# Design review: a nanobody against a Streptomycetaceae Rieske subunit

The target was the Rieske iron-sulfur subunit of the cytochrome bc1 complex from Streptomycetaceae, an electron carrier in respiration. The site combined a patch of strands with the neighbouring loops, and the binder was a 119-residue nanobody, numbered here sequentially along its chain.

Target sequence: MTEGATRRTVLATGAAALVAPVAACGGGSSGTGEDLGSTSDVPEGGGKVFKEQKVVVTQPKKDDFKAFSAICTHEGCTVNVVANGTIDCPCHGSKFHIADGSVAHGPATRPLPTKSIKVEKNSIRLT

Starting nanobody: QVKLQESGGGLVQPGESLTLSCAVSVRISDDFSVGWYRQAPGKQREMVASIFLGGIISYLDSVKGRFTVSRDNTKNTVKLQMNSLKPEDTAIYYCNALLIDRDDFEEYWGQGTQVTVSS

A model of the two together, with the target as the first chain:
């Protein structure tokens, strides 16, 4: 099997990792946004890119979770990594601060749009 | 499948130089963004030097003027020349490459090579 393809295929929307919700089949979280994953996936002082959903979730301070569009405002590339306090775009090197999505380093000139999320126990959900 | 293999790490004294090399198992086309990250124990991973699309090069501020990143697409290698090494440069250094196709990418990482600058 080729391991070169991203391991972040959407197939893994399995149980909100640590099972905060009572494993209700189908539609168990009706009326709510997409389940992104576990808070344990988002390092303090760092973040995680959910490439399939085009969302980056950051934790600038312990238990303070933020979310932004993963679409770089320069030319529409998807950001790939959160490292050393910034959300990094691999195409031309734009960087965005994890606290508010503001531009830390061009060529991008506009911040990443914010995304609304809800954190329930250990689960992160788009709202 | 793309594989990345780092080499050139080791133990050196402050002020000395090292050259890291990353062998890429496929031809590195102009659609690749390539570079080097590092991670010291207990610290967040950080970008050290990258060559982005269009040949745009960026460096971590603390290594500017001391480190030089280069790529040789005919030899499928990415190199990091590290001069004037300091104890703060001690870390595992990882080669990184992304094959970019419009708004998507395939990301590859090497296993890392240790650089230790003792005092």
């Amino acid at each position: 099997m080729t391991e070169g393809a991203t391991r972040r295929t959407v197939l893994a929307t399995g149980a909100a990792a640590l099972v905060a919700p009572v494993a209700a089949c189908g539609g168990g979280s009706s009326g709510t946004g997409e389940d992104l994953g576990s808070t344990s996936d988002v390092p303090e002082g760092g973040g995680k890119v959910f490439k399939e959903q085009k969302v980056v979730v950051t934790q600038p301070k312990k238990d303070d979770f933020k979310a932004f569009s993963a679409i770089c405002t320069h030319e529409g590339c998807t950001v790939n990594v959160v490292a050393n306090g910034t959300i990094d775009c691999p195409c031309h090197g734009s960087k965005f601060h994890i606290a508010d999505g503001s531009v830390a380093h061009g060529p991008a000139t506009r911040p990443l749009p914010t995304k609304s999320i809800k954190v329930e126990k250990n689960s992160i959900r788009l709202t | 499948q793309v594989k990345l293999q780092e080499s050139g790490g080791g133990l050196v004294q402050p002020g000395e130089s090292l050259t890291l090399s990353c062998a890429v198992s496929v031809r590195i086309s102009d659609d690749f963004s390539v570079g080097w990250y590092r991670q010291a124990p207990g610290k967040q991973r950080e970008m050290v030097a990258s060559i982005f699309l269009g040949g745009i090069i960026s460096y971590l501020d603390s290594v500017k003027g001391r480190f030089t990143v280069s790529r040789d697409n005919t030899k499928n290698t990415v190199k990091l020349q590290m001069n004037s090494l300091k104890p703060e440069d001690t870390a595992i250094y990882y080669c990184n490459a992304l094959l970019i196709d419009r708004d998507d990418f395939e990301e590859y990482w090497g296993q890392g090579t240790q650089v230790t600058v003792s005092s």

At the start, the target loop from P90 to G93 met the binder's S33 in CDR1, F52, L53 and I56 in CDR2, and L98 and I100 in CDR3. Later CDR3 residues reached the more polar surface around target K51, T78 and N80, while the framework lay against target V81, A83 and N84.

All structures and outcomes were computed, and none was confirmed by experiment. Each mutant was made from the best design so far, called the template.

## L53R/I56Q/L98R/Y108K

With L53R/I56Q/L98R/Y108K engineered into the binder, the target was predicted to find it a far looser partner. Binder L53 had rested on target C91, I56 on H92, and L98 on N80 and P90, while Y108 had no lasting contact. The mutant could not be placed reliably and was dropped. Making hydrophobic contact residues charged or polar probably spoiled their packing.

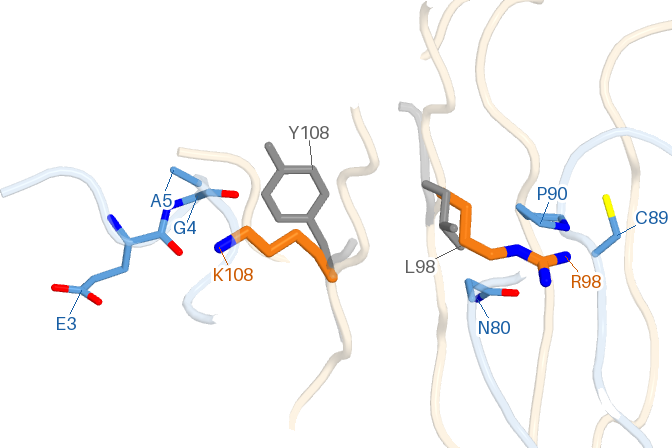
L98R and Y108K are overlaid on the template's pose near target N80, C89 and P90, with old side chains gray, new ones orange and target residues blue. Only one of the repeated predictions is pictured each time, with dashes for its possible hydrogen bonds; only those that persist from model to model count as bonds in the text.

## L98F

Swapped into the template, L98F impaired predicted binding and was not kept. The phenylalanine retained leucine's contacts with target N80 and P90 and added V81. However, the binder shifted, parting its Y37 from target A83 and its R45 and E46 from target N84. The ring seemed too bulky to fit without displacing the framework.

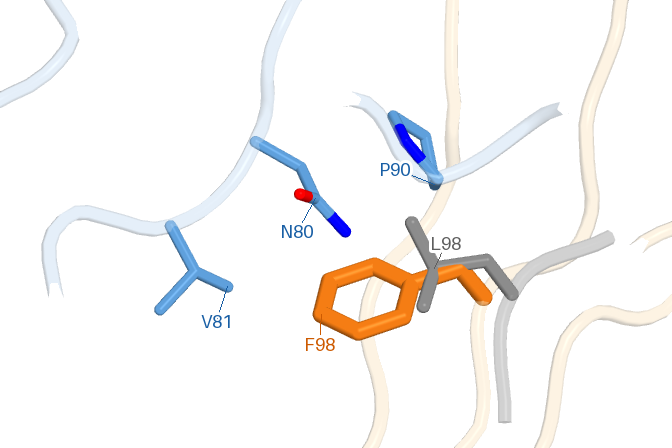
L98F is shown with target N80, V81 and P90.

## F52Y/L53W/L98Q/Y108L

Against the template, F52Y/L53W/L98Q/Y108L was predicted to make a far poorer binder. Binder F52 had covered target P90 through G93, with L53 alongside on C91. Enlarging both may have crowded this loop, while glutamine 98 brought a polar group where leucine had met target P90. No dependable pose emerged to separate these effects, and the template stayed.

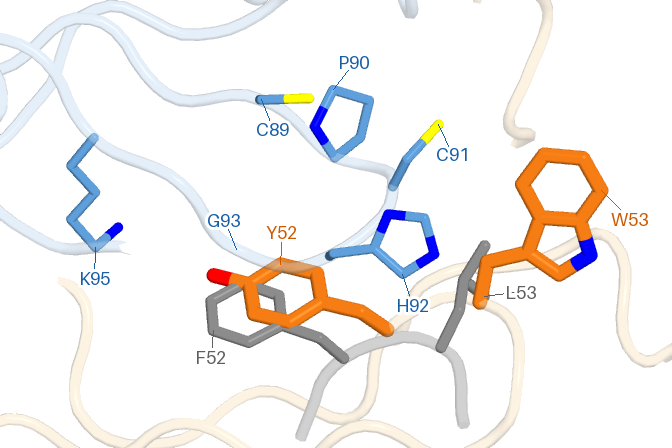
F52Y and L53W appear beside target C89 through G93 and K95.

## S33A/F52L/L53K/Y108F

Grafting S33A/F52L/L53K/Y108F onto the template loosened its modelled grip, and the set was discarded. Binder A33 lacked the hydroxyl that had bonded to the backbone of target P90. L52 reached only P90, K53 merely grazed the loop and lost the backbone hydrogen bond to target C91, and position 108 remained unengaged.

The binder also moved, bringing its Q44 against target S40, D41 and P43 while losing framework contacts with A83 and N84. A weaker hold on the loop was a plausible cause.

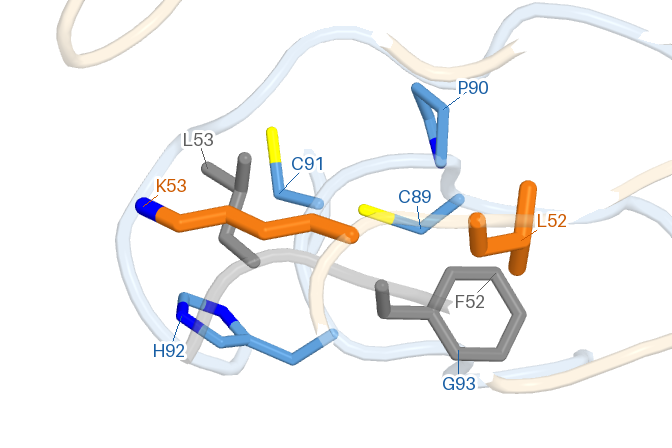
F52L and L53K are shown with target C89 through G93.

## F52T

With F52T alone, the target was expected to find the binder a much looser partner, so F52 stayed. The phenyl ring had spanned target P90, C91, H92 and G93, and without it the binder had no well-defined position. Threonine, short and partly polar, probably could not replace that broad, flat surface.

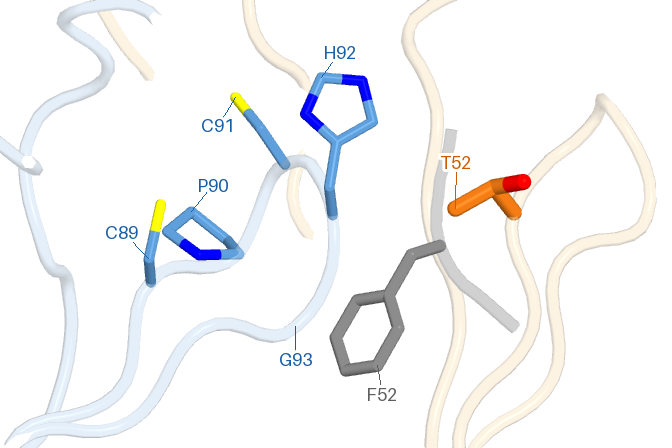
F52T is overlaid on the template's pose beside target C89 through G93.

## F52M/L53Y/F105L/E106S

Introducing F52M/L53Y/F105L/E106S severely impaired computed binding. The set removed the binder's F52 ring from the loop and its F105 ring from target K51, T78, V79 and N80. It also enlarged the residue facing target C91, whereas E106 had held no stable contact. The lost rings were likely contributors, though the new geometry was uncertain. None of these mutations was retained.

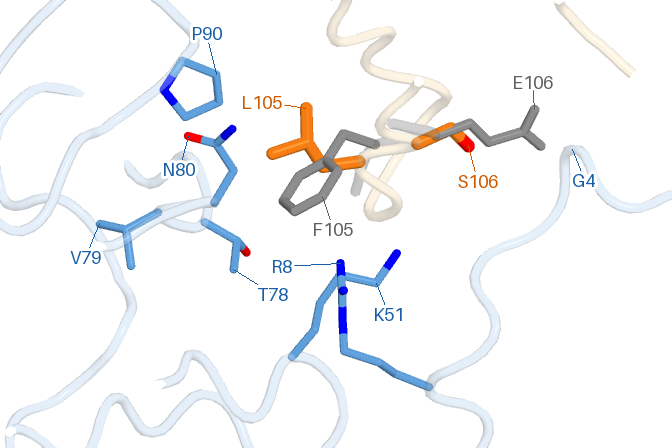
F105L and E106S are overlaid on the template's pose near target K51, T78, V79 and N80.

## I100V/D103S/E107Y/Y108L

I100V/D103S/E107Y/Y108L was predicted to leave a far poorer binder than the template and was set aside. Binder I100 had leaned on target P90 and C91, D103 had made backbone hydrogen bonds to K54 and T78, and E107 had hydrogen-bonded to N80. Trimming I100 or replacing the E107 carboxylate with a ring could have mattered, but no trustworthy complex showed which.

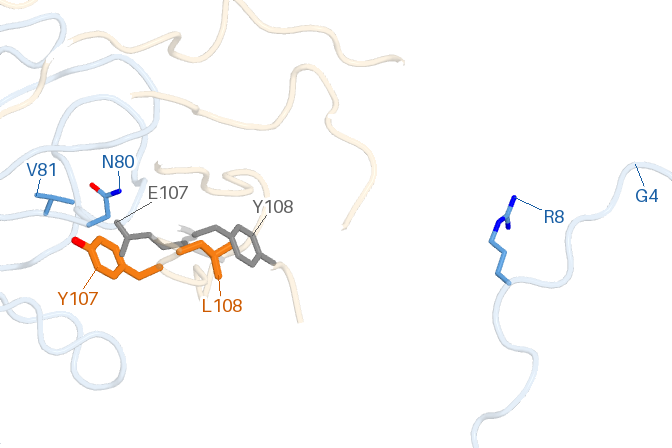
E107Y and Y108L appear with target N80 and V81.

## F52M/F105I/E107D/Y108S

Adding F52M/F105I/E107D/Y108S greatly loosened the template's predicted grip, and the set went no further. The binder again gave up its rings against the target's P90 loop and K51 patch, and the shorter aspartate at 107 may have fallen short of target N80. This reading rested on the old contacts, since the mutant's placement was unresolved.

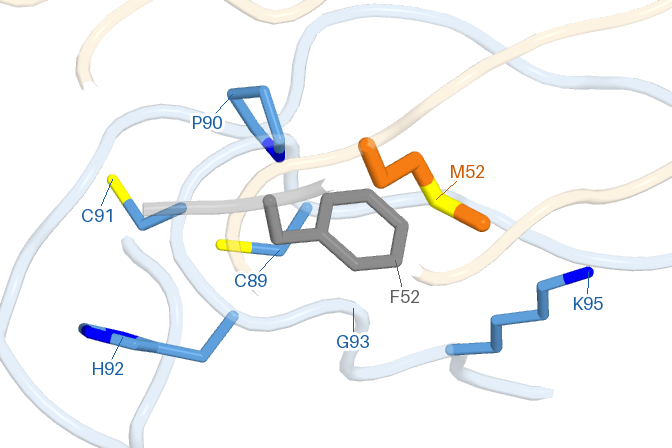
F52M is shown beside target C89 through G93 and K95.

## I56Q

Once I56Q was engineered in, the target was predicted to find the binder a far looser partner. Binder I56 had packed only against target H92, yet the glutamine mutant had no reliable binding geometry. This suggested that nonpolar cover for the histidine ring mattered more than so small a contact implied. I56 was retained.

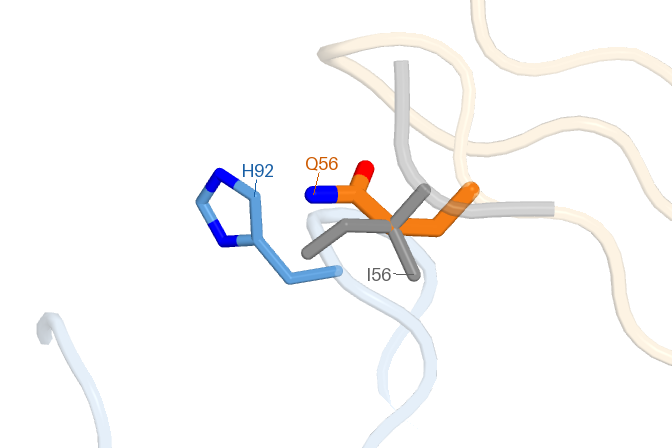
I56Q is shown with target H92.

## R102M/F105S/E107L/Y108S

Swapped into the template, R102M/F105S/E107L/Y108S sharply impaired modelled binding and was rejected. Binder R102 had only brushed target C77, and Y108 had no consistent partner, so suspicion fell on the other mutations. Serine could hardly cover target K51 and T78 through N80 as F105 had, and leucine could not reproduce the E107 hydrogen bond to N80. The new contacts could not be established.

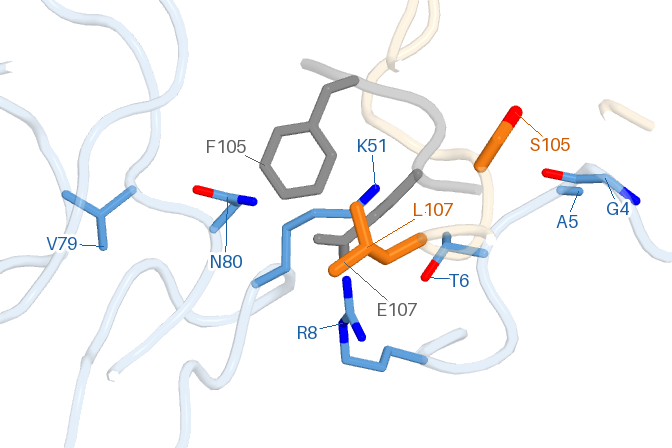
F105S and E107L are overlaid on the template's pose near target K51, V79 and N80.

## S33I/F105D/E106Q/E107N

Against the template, S33I/F105D/E106Q/E107N was computed to give a much poorer binder and was not adopted. It removed the serine hydroxyl bonded to target P90 and altered the binder's hydrogen-bonding partner for N80. Although aspartate 105 might in principle have paired with target K51, no convincing pose formed, and its charge was probably a poor substitute for aromatic packing.

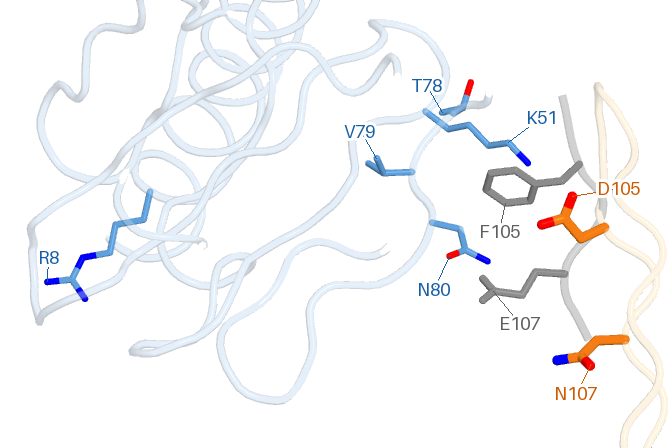
F105D and E107N appear with target K51, T78, V79 and N80.

## S33M/F52Y/I100V/E106T

Grafting on S33M/F52Y/I100V/E106T weakened the predicted grip drastically, leaving the template in place. Binder S33, F52 and I100 had all converged on target P90, while E106 had not held the target. Reshaping several sides of the proline's niche at once may have ruined the fit, although the mutant's structure was too uncertain to confirm it.

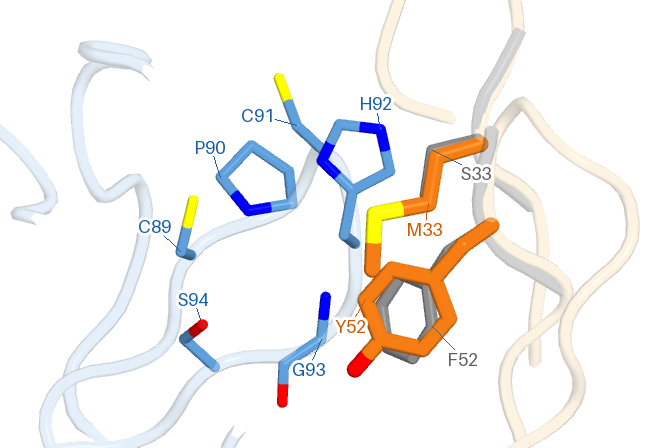
F52Y and S33M are overlaid on the template's pose beside target C89 through S94.

## L98V

With L98V engineered in, the target was predicted to find the binder a far tighter partner, and this mutant became the template. Leucine had touched target N80 and P90, whereas valine kept only P90, so the contacts alone did not explain the gain. Together with the setback from phenylalanine, the result suggested that a compact hydrophobic residue here let its neighbours seat more comfortably.

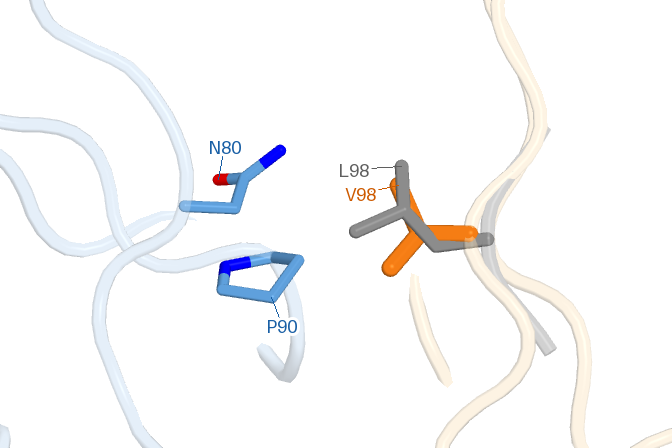
L98V is shown with target N80 and P90.

## F52L/L53G/D103S/E107G

In the template now carrying V98, F52L/L53G/D103S/E107G severely impaired predicted binding and was dropped. The glycines deleted binder side chains that had met target C91 and N80, leucine replaced the ring over the loop, and position 103 lost its charge. Reduced packing and a more flexible backbone were both plausible causes, with no dependable pose to distinguish them.

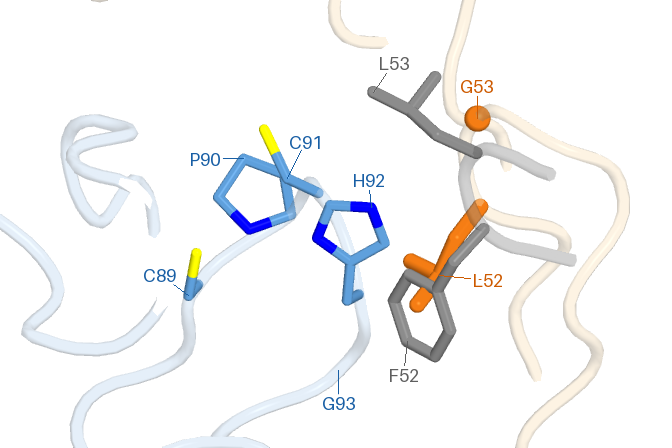
F52L and L53G appear beside target C89 through G93.

## F105L

F105L alone was predicted to leave a far poorer binder than the template, so F105 stayed. Phenylalanine had lain against target K51, T78 and N80, with a backbone hydrogen bond to K51. Leucine touched N80 and P90 instead. The salt bridge from binder D104 to target K51 also vanished, as did the packing of binder Q44 on target N84. The ring apparently helped hold this stretch of CDR3 against K51.

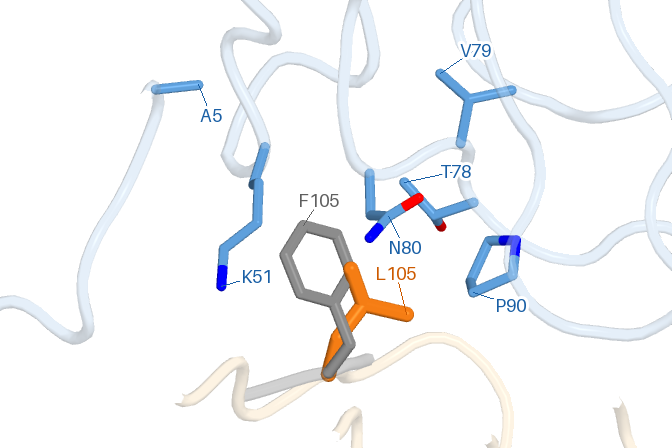
F105L is shown with target K51, T78, V79, N80 and P90.

## E106D

Grafting E106D onto the template left its modelled grip about the same, and the mutation was not carried forward. Glutamate and aspartate both only skimmed target K51. Shortening a peripheral side chain while keeping its charge presumably changed little at the interface.

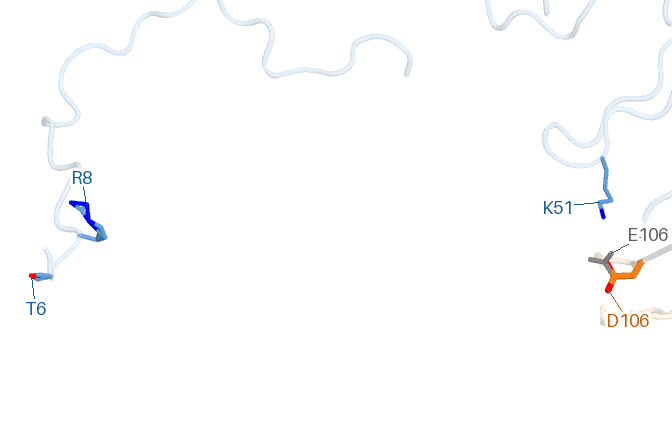
E106D appears with target T6, R8 and K51.

## F32N/L53I/I57T/D103K

With F32N/L53I/I57T/D103K engineered in, the target was predicted to find the binder a far tighter partner, and the set was kept. Binder I53 preserved leucine's packing and backbone-to-backbone hydrogen bond with target C91, and also reached H92. K103 gave up the backbone hydrogen bonds from D103 to target K54 and T78. Binder positions 32 and 57 became polar, with no lasting target contact before or after.

The binder shifted, so that its S33 packed against target C91 and its Y37 both touched and hydrogen-bonded to target N80. Binder Q44 released target G45 and N84. A closer fit around the loop and N80 may have explained the gain, but no single mutation could be credited.

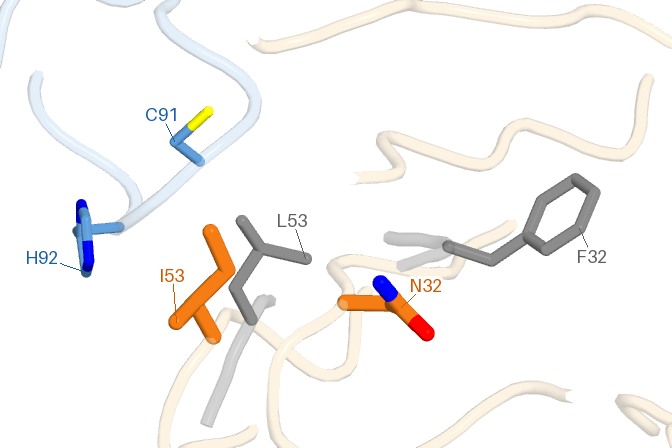
L53I and F32N are shown with target C91 and H92.

## The final design and what the predictions favored

The best design combined L98V with F32N/L53I/I57T/D103K. It was predicted to bind far better than the starting nanobody, with a confidently modelled interface.

Final sequence: QVKLQESGGGLVQPGESLTLSCAVSVRISDDNSVGWYRQAPGKQREMVASIFIGGITSYLDSVKGRFTVSRDNTKNTVKLQMNSLKPEDTAIYYCNAVLIDRKDFEEYWGQGTQVTVSS

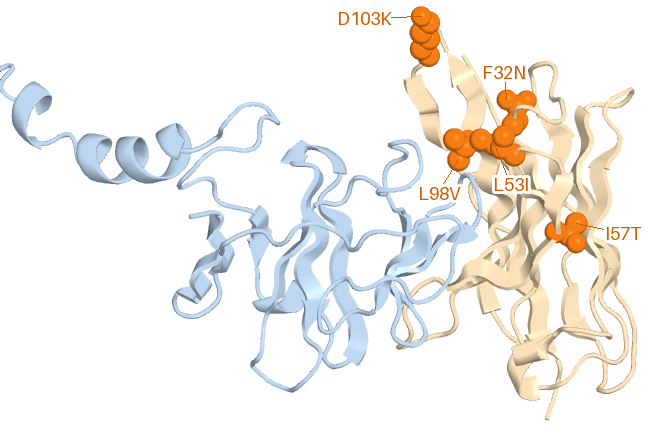
The whole final complex is shown with the target pale blue, the binder pale orange and the side chains that differ from the start as orange spheres.

The predictions favored close, largely hydrophobic cover for the target loop from P90 to G93. On the binder, that meant phenylalanine at 52, isoleucine at 56 and a compact valine at 98, each supported by a single-mutation comparison. A serine at 33 bonded to the target's P90 backbone and an aliphatic residue at 53 also suited this loop, though that evidence came only from combined mutations.

Beside the loop, the predictions favored an aromatic ring at binder 105 and, less directly, glutamate at 107. In the final pose, F105 had moved onto target C77 and C91, while E107 formed a salt bridge with target K51 and a hydrogen bond with N80. Binder framework residues Y37, Q44, R45, E46 and W109 completed the interface, but were never varied.

The changes to avoid were extra bulk at binder 98, polar replacements at 52 or 56, and loss of the ring at 105. Position 106 tolerated a shorter acid, and the contacts of D103 were dispensable in the final combination.